# Varying a minibinder against an HTH arsR-type protein

Our target is an HTH arsR-type domain-containing protein from Mycobacteriales.

Target sequence: MAEEQELLSLAQQWAPLFKLMGDRTRLSLLLAMHHRGPGEATVSELAETVGVSLPTASAALVNLAENNIVESFKEGRVTRYRLVDEATHKLLHHLGGTHAHS

Starting binder sequence: SREEQDRNFEEFLRSIGLEGLTEESLRAADSAGDERAIRKYVAVAILRVLADRMAAQGSSVERAQEVLARFAEALLQ

A model of the two together, with the target as the first chain:
């Protein structure tokens, strides 16, 4: 009973992020944003880095924004995105931090 | 110690079949279109964050691993 309640709590907390990050395009975009460091990136820059079409990158970034993982900013005709979710930032650090820069 | 924690975590991953998932293996899985490997990689990252958190909260290694093994099974079904 206590173990099942603890598992339910962990699932409620982490399963949504697991599902979001367990997608090839979304994870690749998040890693690209993480590797660029703090700041903003355009949809075009991220799409080029990941190797997907602009519509594919845009749809994935809109989905991440709807889930409060990233935030969009309009600057003239361009839309920029930045990572805002702290739990996601911590996971990306573990996924790529120590290995990506050596 | 951190070294001991790292060894314990790697042994834990081996016990549940999730060993050897690195950034290099993620890139290979992405190139091959291997969605299962990508999901396992994300699961391992979540398990690492949780293991560190539970250790900081004073959970025993055995208790943490017992809970996390069941959580990993639930995530990856």
């Amino acid at each position: 009973m206590a173990e099942e309640q603890e598992l339910l709590s962990l699932a409620q907390q982490w399963a949504p992020l697991f599902k979001l990050m367990g997608d090839r395009t979304r994870l690749s975009l998040l890693l690209a944003m993480h590797h660029r460091g703090p700041g903003e990136a355009t949809v075009s820059e991220l799409a080029e880095t990941v190797g997907v079409s602009l519509p594919t990158a845009s749809a994935a970034l809109v989905n991440l924004a709807e889930n409060n993982i990233v935030e969009s900013f309009k600057e003239g005709r361009v839309t920029r995105y930045r990572l805002v979710d702290e739990a996601t930032h911590k996971l990306l650090h573990h996924l790529g931090g120590t290995h990506a820069h050596s | 110690s951190r070294e001991e924690q790292d060894r314990n975590f790697e042994e834990f991953l081996r016990s549940i079949g999730l060993e050897g998932l690195t950034e290099e293996s993620l890139r290979a899985a992405d190139s091959a279109g291997d969605e299962r490997a990508i999901r396992k990689y994300v699961a391992v990252a979540i398990l690492r964050v949780l293991a560190d958190r539970m250790a900081a909260q004073g959970s025993s290694v055995e208790r943490a691993q017992e809970v996390l093994a069941r959580f990993a099974e639930a995530l990856l079904q």

Every structure and every change in binding here is computed, and none has been checked by measurement.

## Helix 3 and its neighbours

We begin with V49W, on the binder's third helix. Against the starting design, our first baseline, it is predicted to give a far poorer binder. V49 rests against the target's W14 and L91, and with tryptophan there, no reliable bound arrangement emerges. The double ring is probably too large for a space that suits valine.

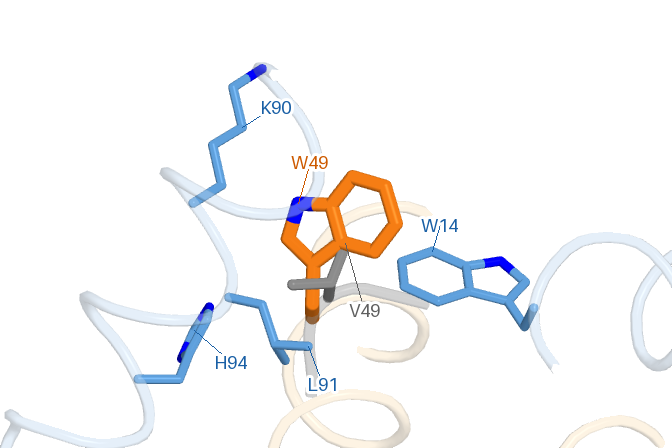
V49W is shown with the old side chain in gray, the new one in orange, and target W14, K90, L91 and H94 in blue. Each close-up shows one of several predicted models, with close polar atoms joined by dashes; the description keeps to bonds found in a majority of the models.

According to the prediction, the A45M design binds far worse than the baseline. One turn earlier on the helix, alanine's methyl group sits against target L91 and L95. Methionine is also hydrophobic, but the model cannot place this binder with confidence, which suggests that the helices lie too close for a long side chain.

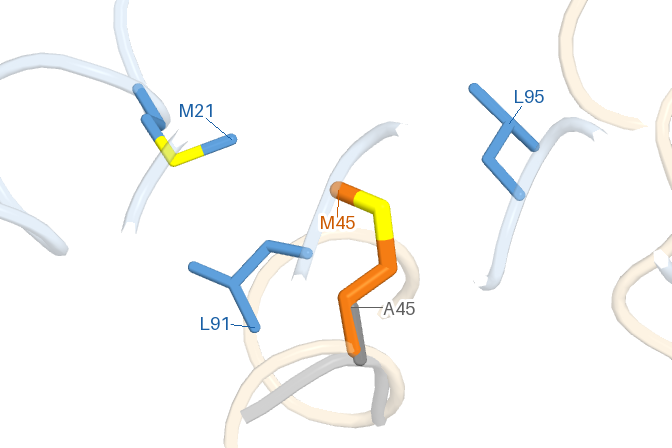
A45M appears with target M21, L91 and L95.

As for E35Y, also on helix 3, we expect a much looser hold on the target. The glutamate only grazes target G22 and R24, yet the tyrosine design has no dependable pose. The ring's bulk may be responsible, though such faint contacts explain little.

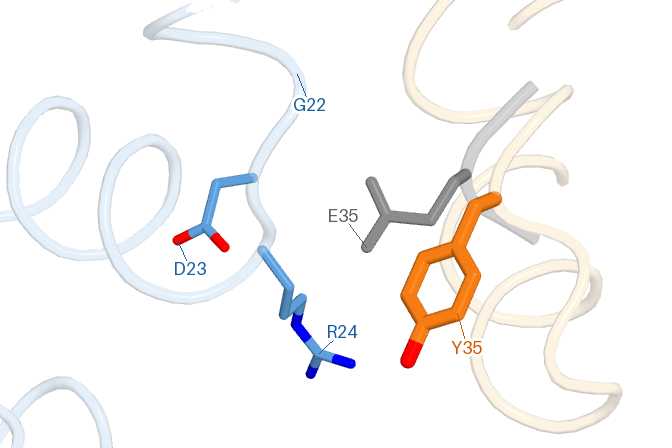
E35Y is drawn beside target G22, D23 and R24.

For the binder carrying F71H, on helix 4, modelled association is strongly disfavored relative to the baseline. F71 lies on a hydrophobic patch formed by target L10, A11 and W14. Histidine keeps a ring but yields no convincing complex, presumably because it is too polar for that surface.

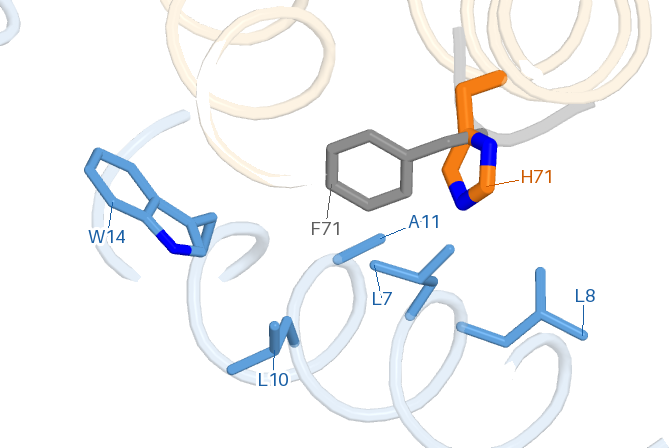
F71H is shown among target L7, L10, A11 and W14.

Back on helix 3, we can label I46L as sharply affinity-reducing in the prediction. Isoleucine touches target W14, F18 and L91, while leucine leaves the docking uncertain. The two differ only in where they branch, so this site appears to be selective about shape.

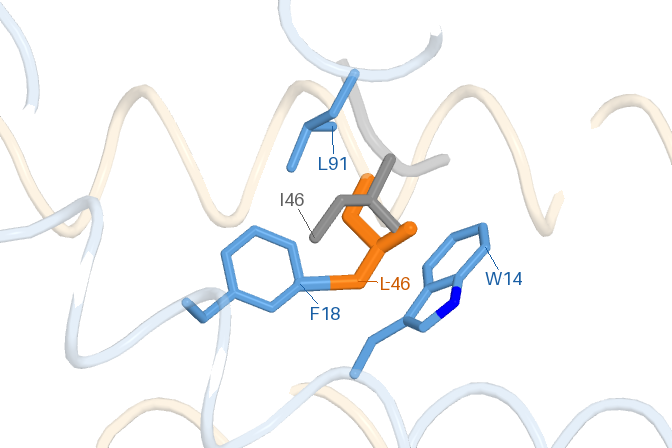
I46L is seen with target W14, F18 and L91.

## The edges of the interface

Against the baseline, D30Y on helix 2 is predicted to leave us a much poorer binder. The aspartate forms a salt bridge with target R24, and the tyrosine design finds no trustworthy pose. The charge is gone, but the difficulty may well lie in fitting a large, rigid ring here.

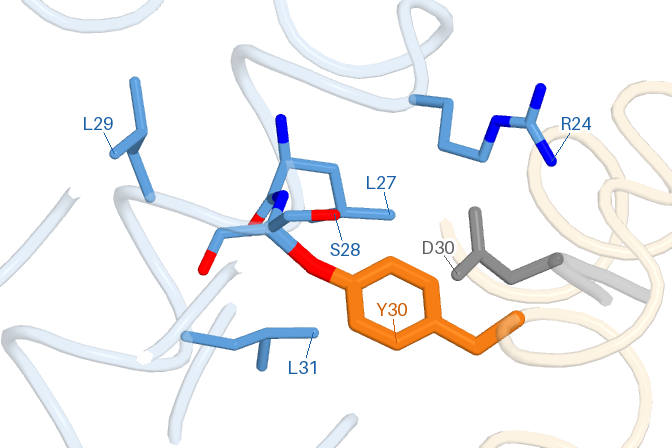
D30Y appears near target R24, L27, S28 and L31.

The prediction has R53Y, on helix 3, binding far worse than the baseline. Arginine merely brushes target Q13 and W14, and with tyrosine the binder's placement becomes unreliable. Those contacts do not account for so large a loss.

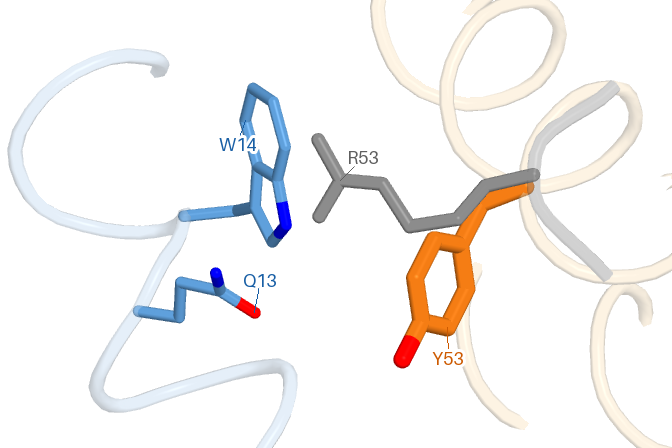
R53Y is overlaid on the earlier design's pose, beside target Q13 and W14.

Turning to Y41K, on the same helix, the binder is expected to hold the target more tightly. Tyrosine and lysine both make only glancing contact with target L95, and the differences appear elsewhere. Binder L26 gains a backbone-to-backbone hydrogen bond with target L95, and binder V49 now meets target K90. Meanwhile, binder D30 loses its salt bridge to target R24, and binder R70 stops packing against target E3. Perhaps removing the ring lets the binder settle differently. Y41K joins the baseline.

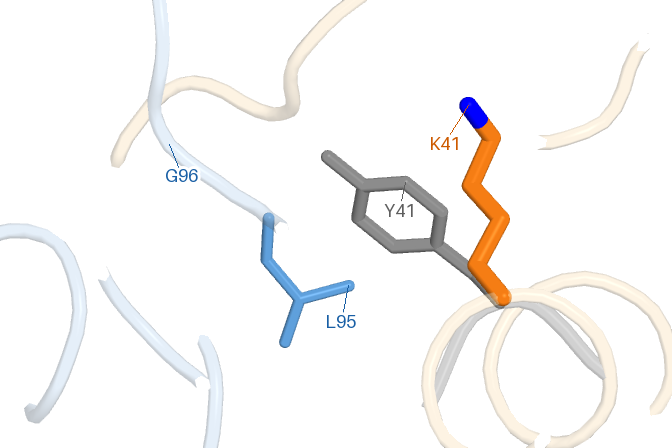
Y41K is drawn with target L95 and G96.

## Helix 4 and the surrounding contacts

With V67I added on helix 4, computed association is favored over the baseline. Valine leans on target E6, whereas isoleucine lightly touches target E6, L7 and L10. The extra carbon may suit the nearby leucines, although these contacts are too slight to establish a reason. We carry V67I forward alongside Y41K.

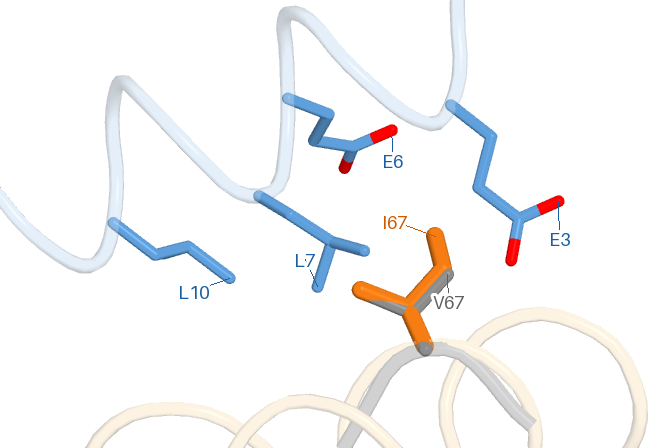
V67I is shown with target E3, E6, L7 and L10.

R48K, on helix 3, comes out as roughly affinity-neutral in the model. Both long, positive side chains lie against target H94, so either seems able to do the job. Elsewhere, binder L26 picks up packing with target L95, while binder L75 loses it with target A15. We keep arginine.

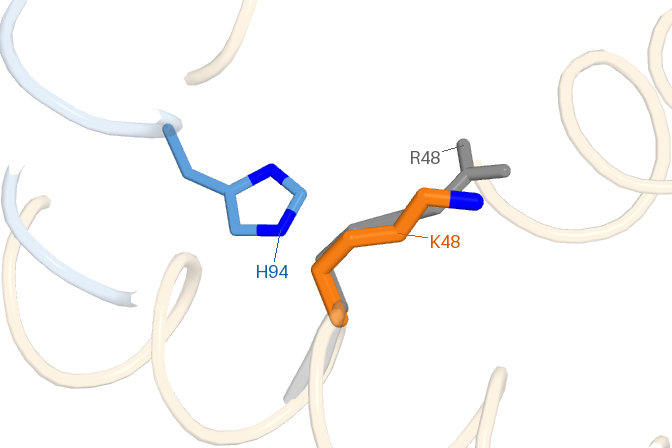
R48K appears next to target H94.

Compared with the baseline, L75D on helix 4 is predicted to make a far poorer binder. Leucine covers target A15 and F18, and the aspartate design has no well-defined docking. A short, charged side chain would likely give up water here and get little in return.

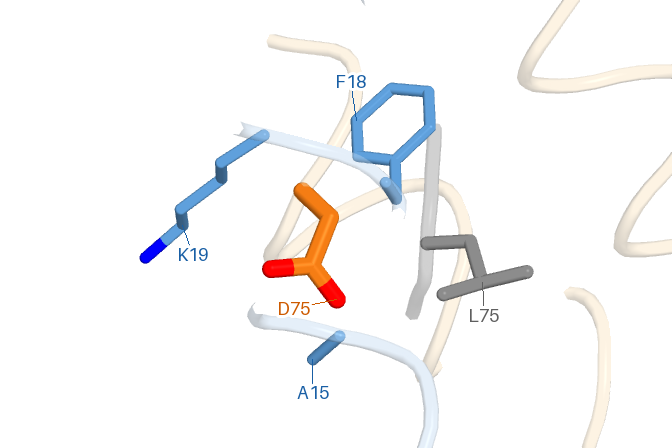
L75D is seen beside target A15, F18 and K19.

According to the prediction, G33N, in the loop before helix 3, binds much like the baseline. Glycine's backbone hydrogen bond to target R24 gives way to asparagine packing against that residue, and binder I67 gains packing with target E6. These changes may roughly cancel, and glycine stays.

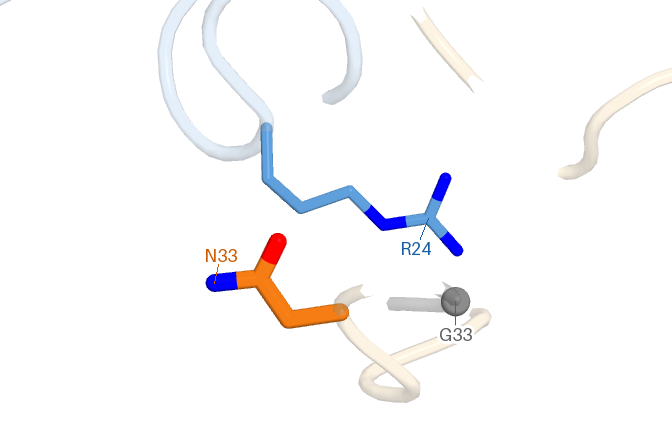
G33N is drawn with target R24.

In the case of F71K, back on helix 4, modelled binding is far looser. Phenylalanine's ring lies against target L10, A11 and W14, while lysine produces no credible complex. Taken with the histidine result, this suggests that the patch needs a nonpolar partner.

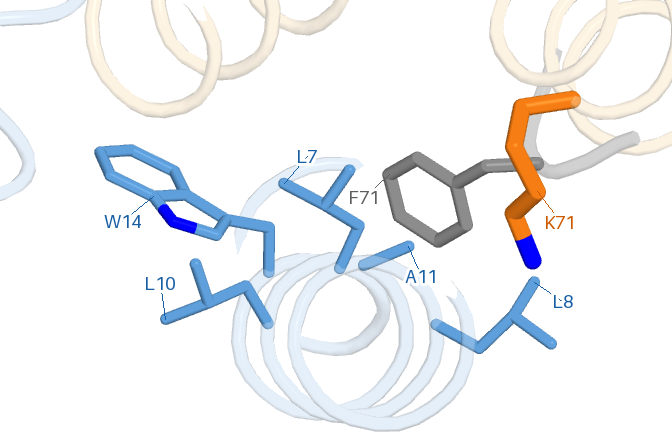
F71K appears among target L7, L10, A11 and W14.

For the design carrying R63H, earlier on that helix, predicted association is about on par with the baseline. Arginine by now only skims target E6, and histidine forms a hydrogen bond to it. Binder I67 also gains packing there. Water may compete well for such a polar contact, leaving little net benefit. We retain R63.

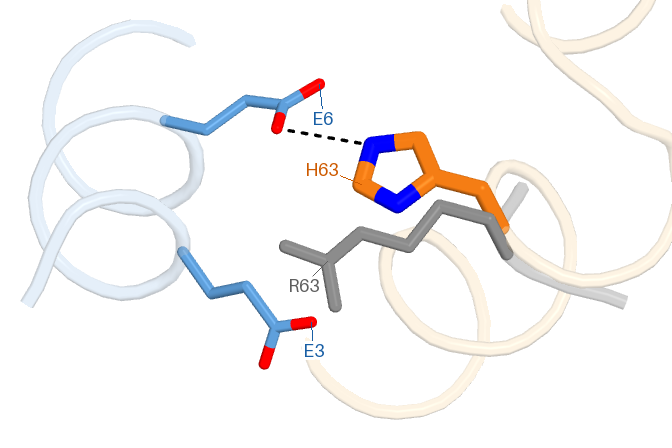
R63H is shown near target E3 and E6.

## Around the target's R24 and E3

The predicted verdict on D30L, on helix 2, is affinity-enhancing. In this baseline the aspartate has no lasting contact with the target. Leucine nestles against target R24 and L27 and makes a backbone hydrogen bond to that arginine. Binder L21 gains packing with target H94 and L95, binder L26 trades its backbone hydrogen bond to target L95 for packing, and binder S25 loses its packing with target G96.

Why might leucine work where tyrosine does not? Arginine's long carbon stem and a neighbouring leucine offer a greasy surface, which may accept a medium aliphatic side chain more readily than a ring. The two mutations start from different baselines, though, so the comparison is imperfect. D30L enters the baseline.

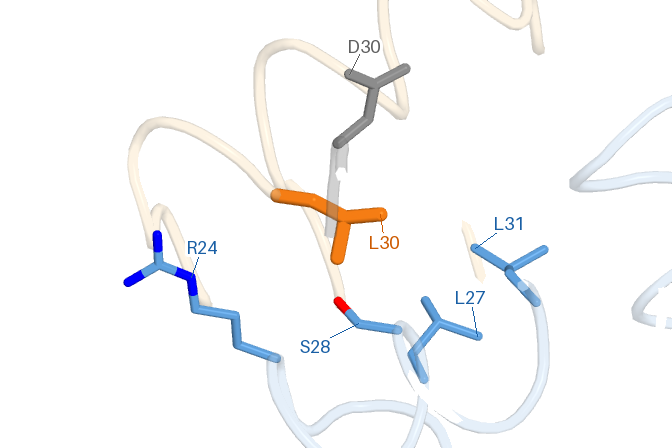
D30L is shown with the old binder laid onto the new pose, beside target R24, L27, S28 and L31.

Against that baseline, E66R on helix 4 is predicted to leave binding essentially unchanged. Glutamate has no consistent partner on the target. Arginine forms a salt bridge with target E3, which binder I67 now also touches. The pairing may only just repay the cost of displacing water, and we leave it out.

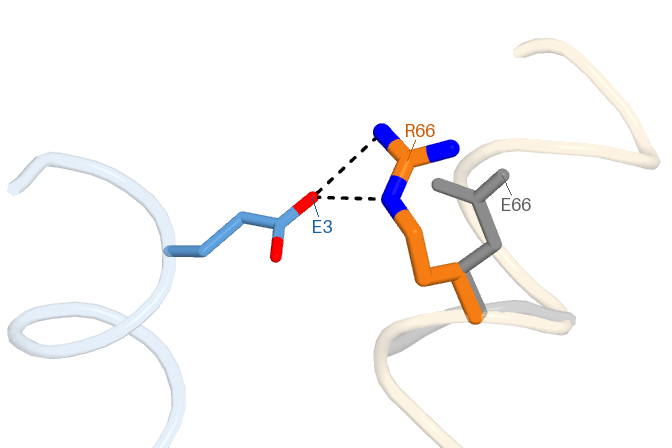
E66R appears with target E3.

By the prediction, S31A on helix 2 binds about as well as the baseline. Serine and alanine both hydrogen-bond to target R24 through their backbone, which would explain why the hydroxyl is dispensable. Serine remains.

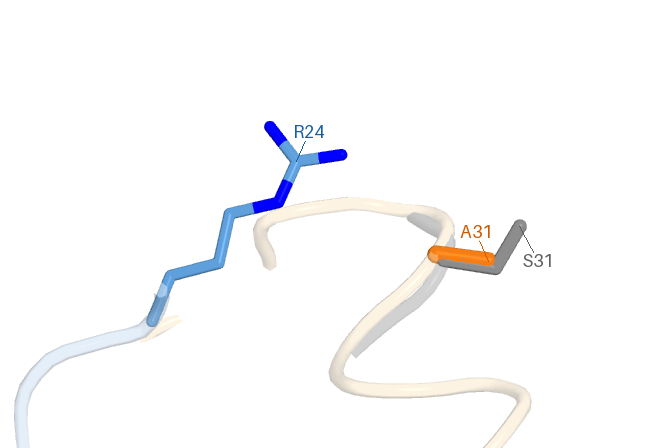
S31A is drawn next to target R24.

Regarding E35Q, on helix 3, we expect much the same grip as the baseline's. Glutamate sits near the like-charged target D23, while neutral glutamine hydrogen-bonds to the backbone of target R24. That looks helpful, and the contacts do not tell us why no gain follows. It does suggest that tyrosine's trouble here is size or shape rather than lost charge. We keep E35.

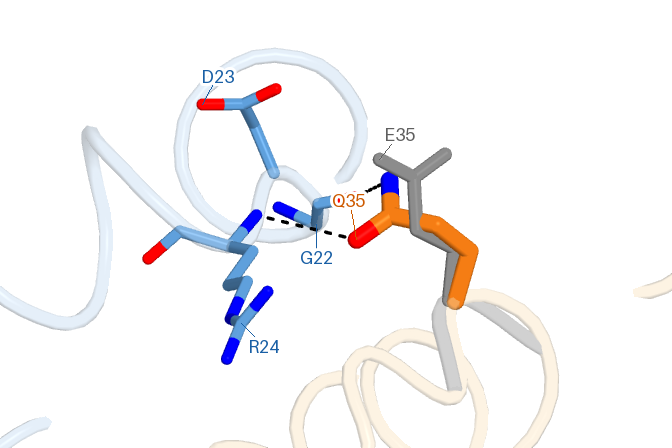
E35Q is seen with target G22, D23 and R24.

## The interface as a whole

The best design of the series combines Y41K, V67I and D30L, and it is predicted to bind far better than the start.

Its sequence: SREEQDRNFEEFLRSIGLEGLTEESLRAALSAGDERAIRKKVAVAILRVLADRMAAQGSSVERAQEILARFAEALLQ

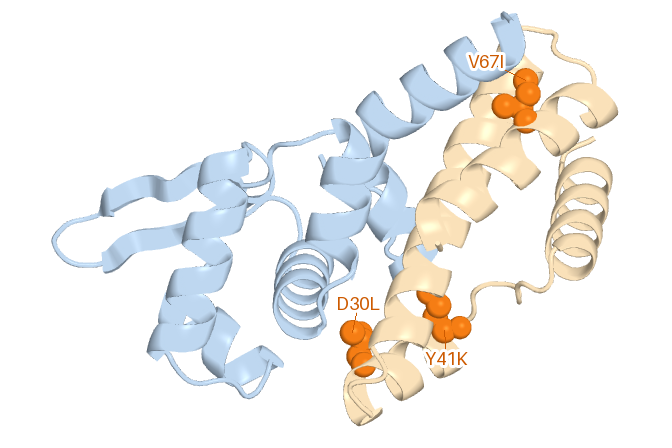
The whole complex shows the target in pale blue and the binder in pale orange, with the D30L, Y41K and V67I side chains as orange spheres.

So what does this target want? The predictions favor a closely fitted hydrophobic face on binder helices 3 and 4, covering target L10, W14, F18, L91 and L95. On the binder, that means a tiny side chain at 45, isoleucine's shape at 46, a compact one at 49, a nonpolar ring at 71 and a hydrophobic residue such as leucine at 75. Binder V42, L50 and L76 also contact this surface, though we have no mutations to test them.

Around that core, the predictions favor leucine at binder position 30, facing target R24 and L27, along with lysine over tyrosine at 41 and isoleucine over valine at 67. They tolerate the substitutions tried at 31, 33 and 48, and give no clear reward for new hydrogen bonds or salt bridges at 35, 63 and 66. What they tell us to avoid is extra bulk at 45 and 49, leucine at 46, polar or charged side chains at 71 and 75, and tyrosine at 30, 35 and 53.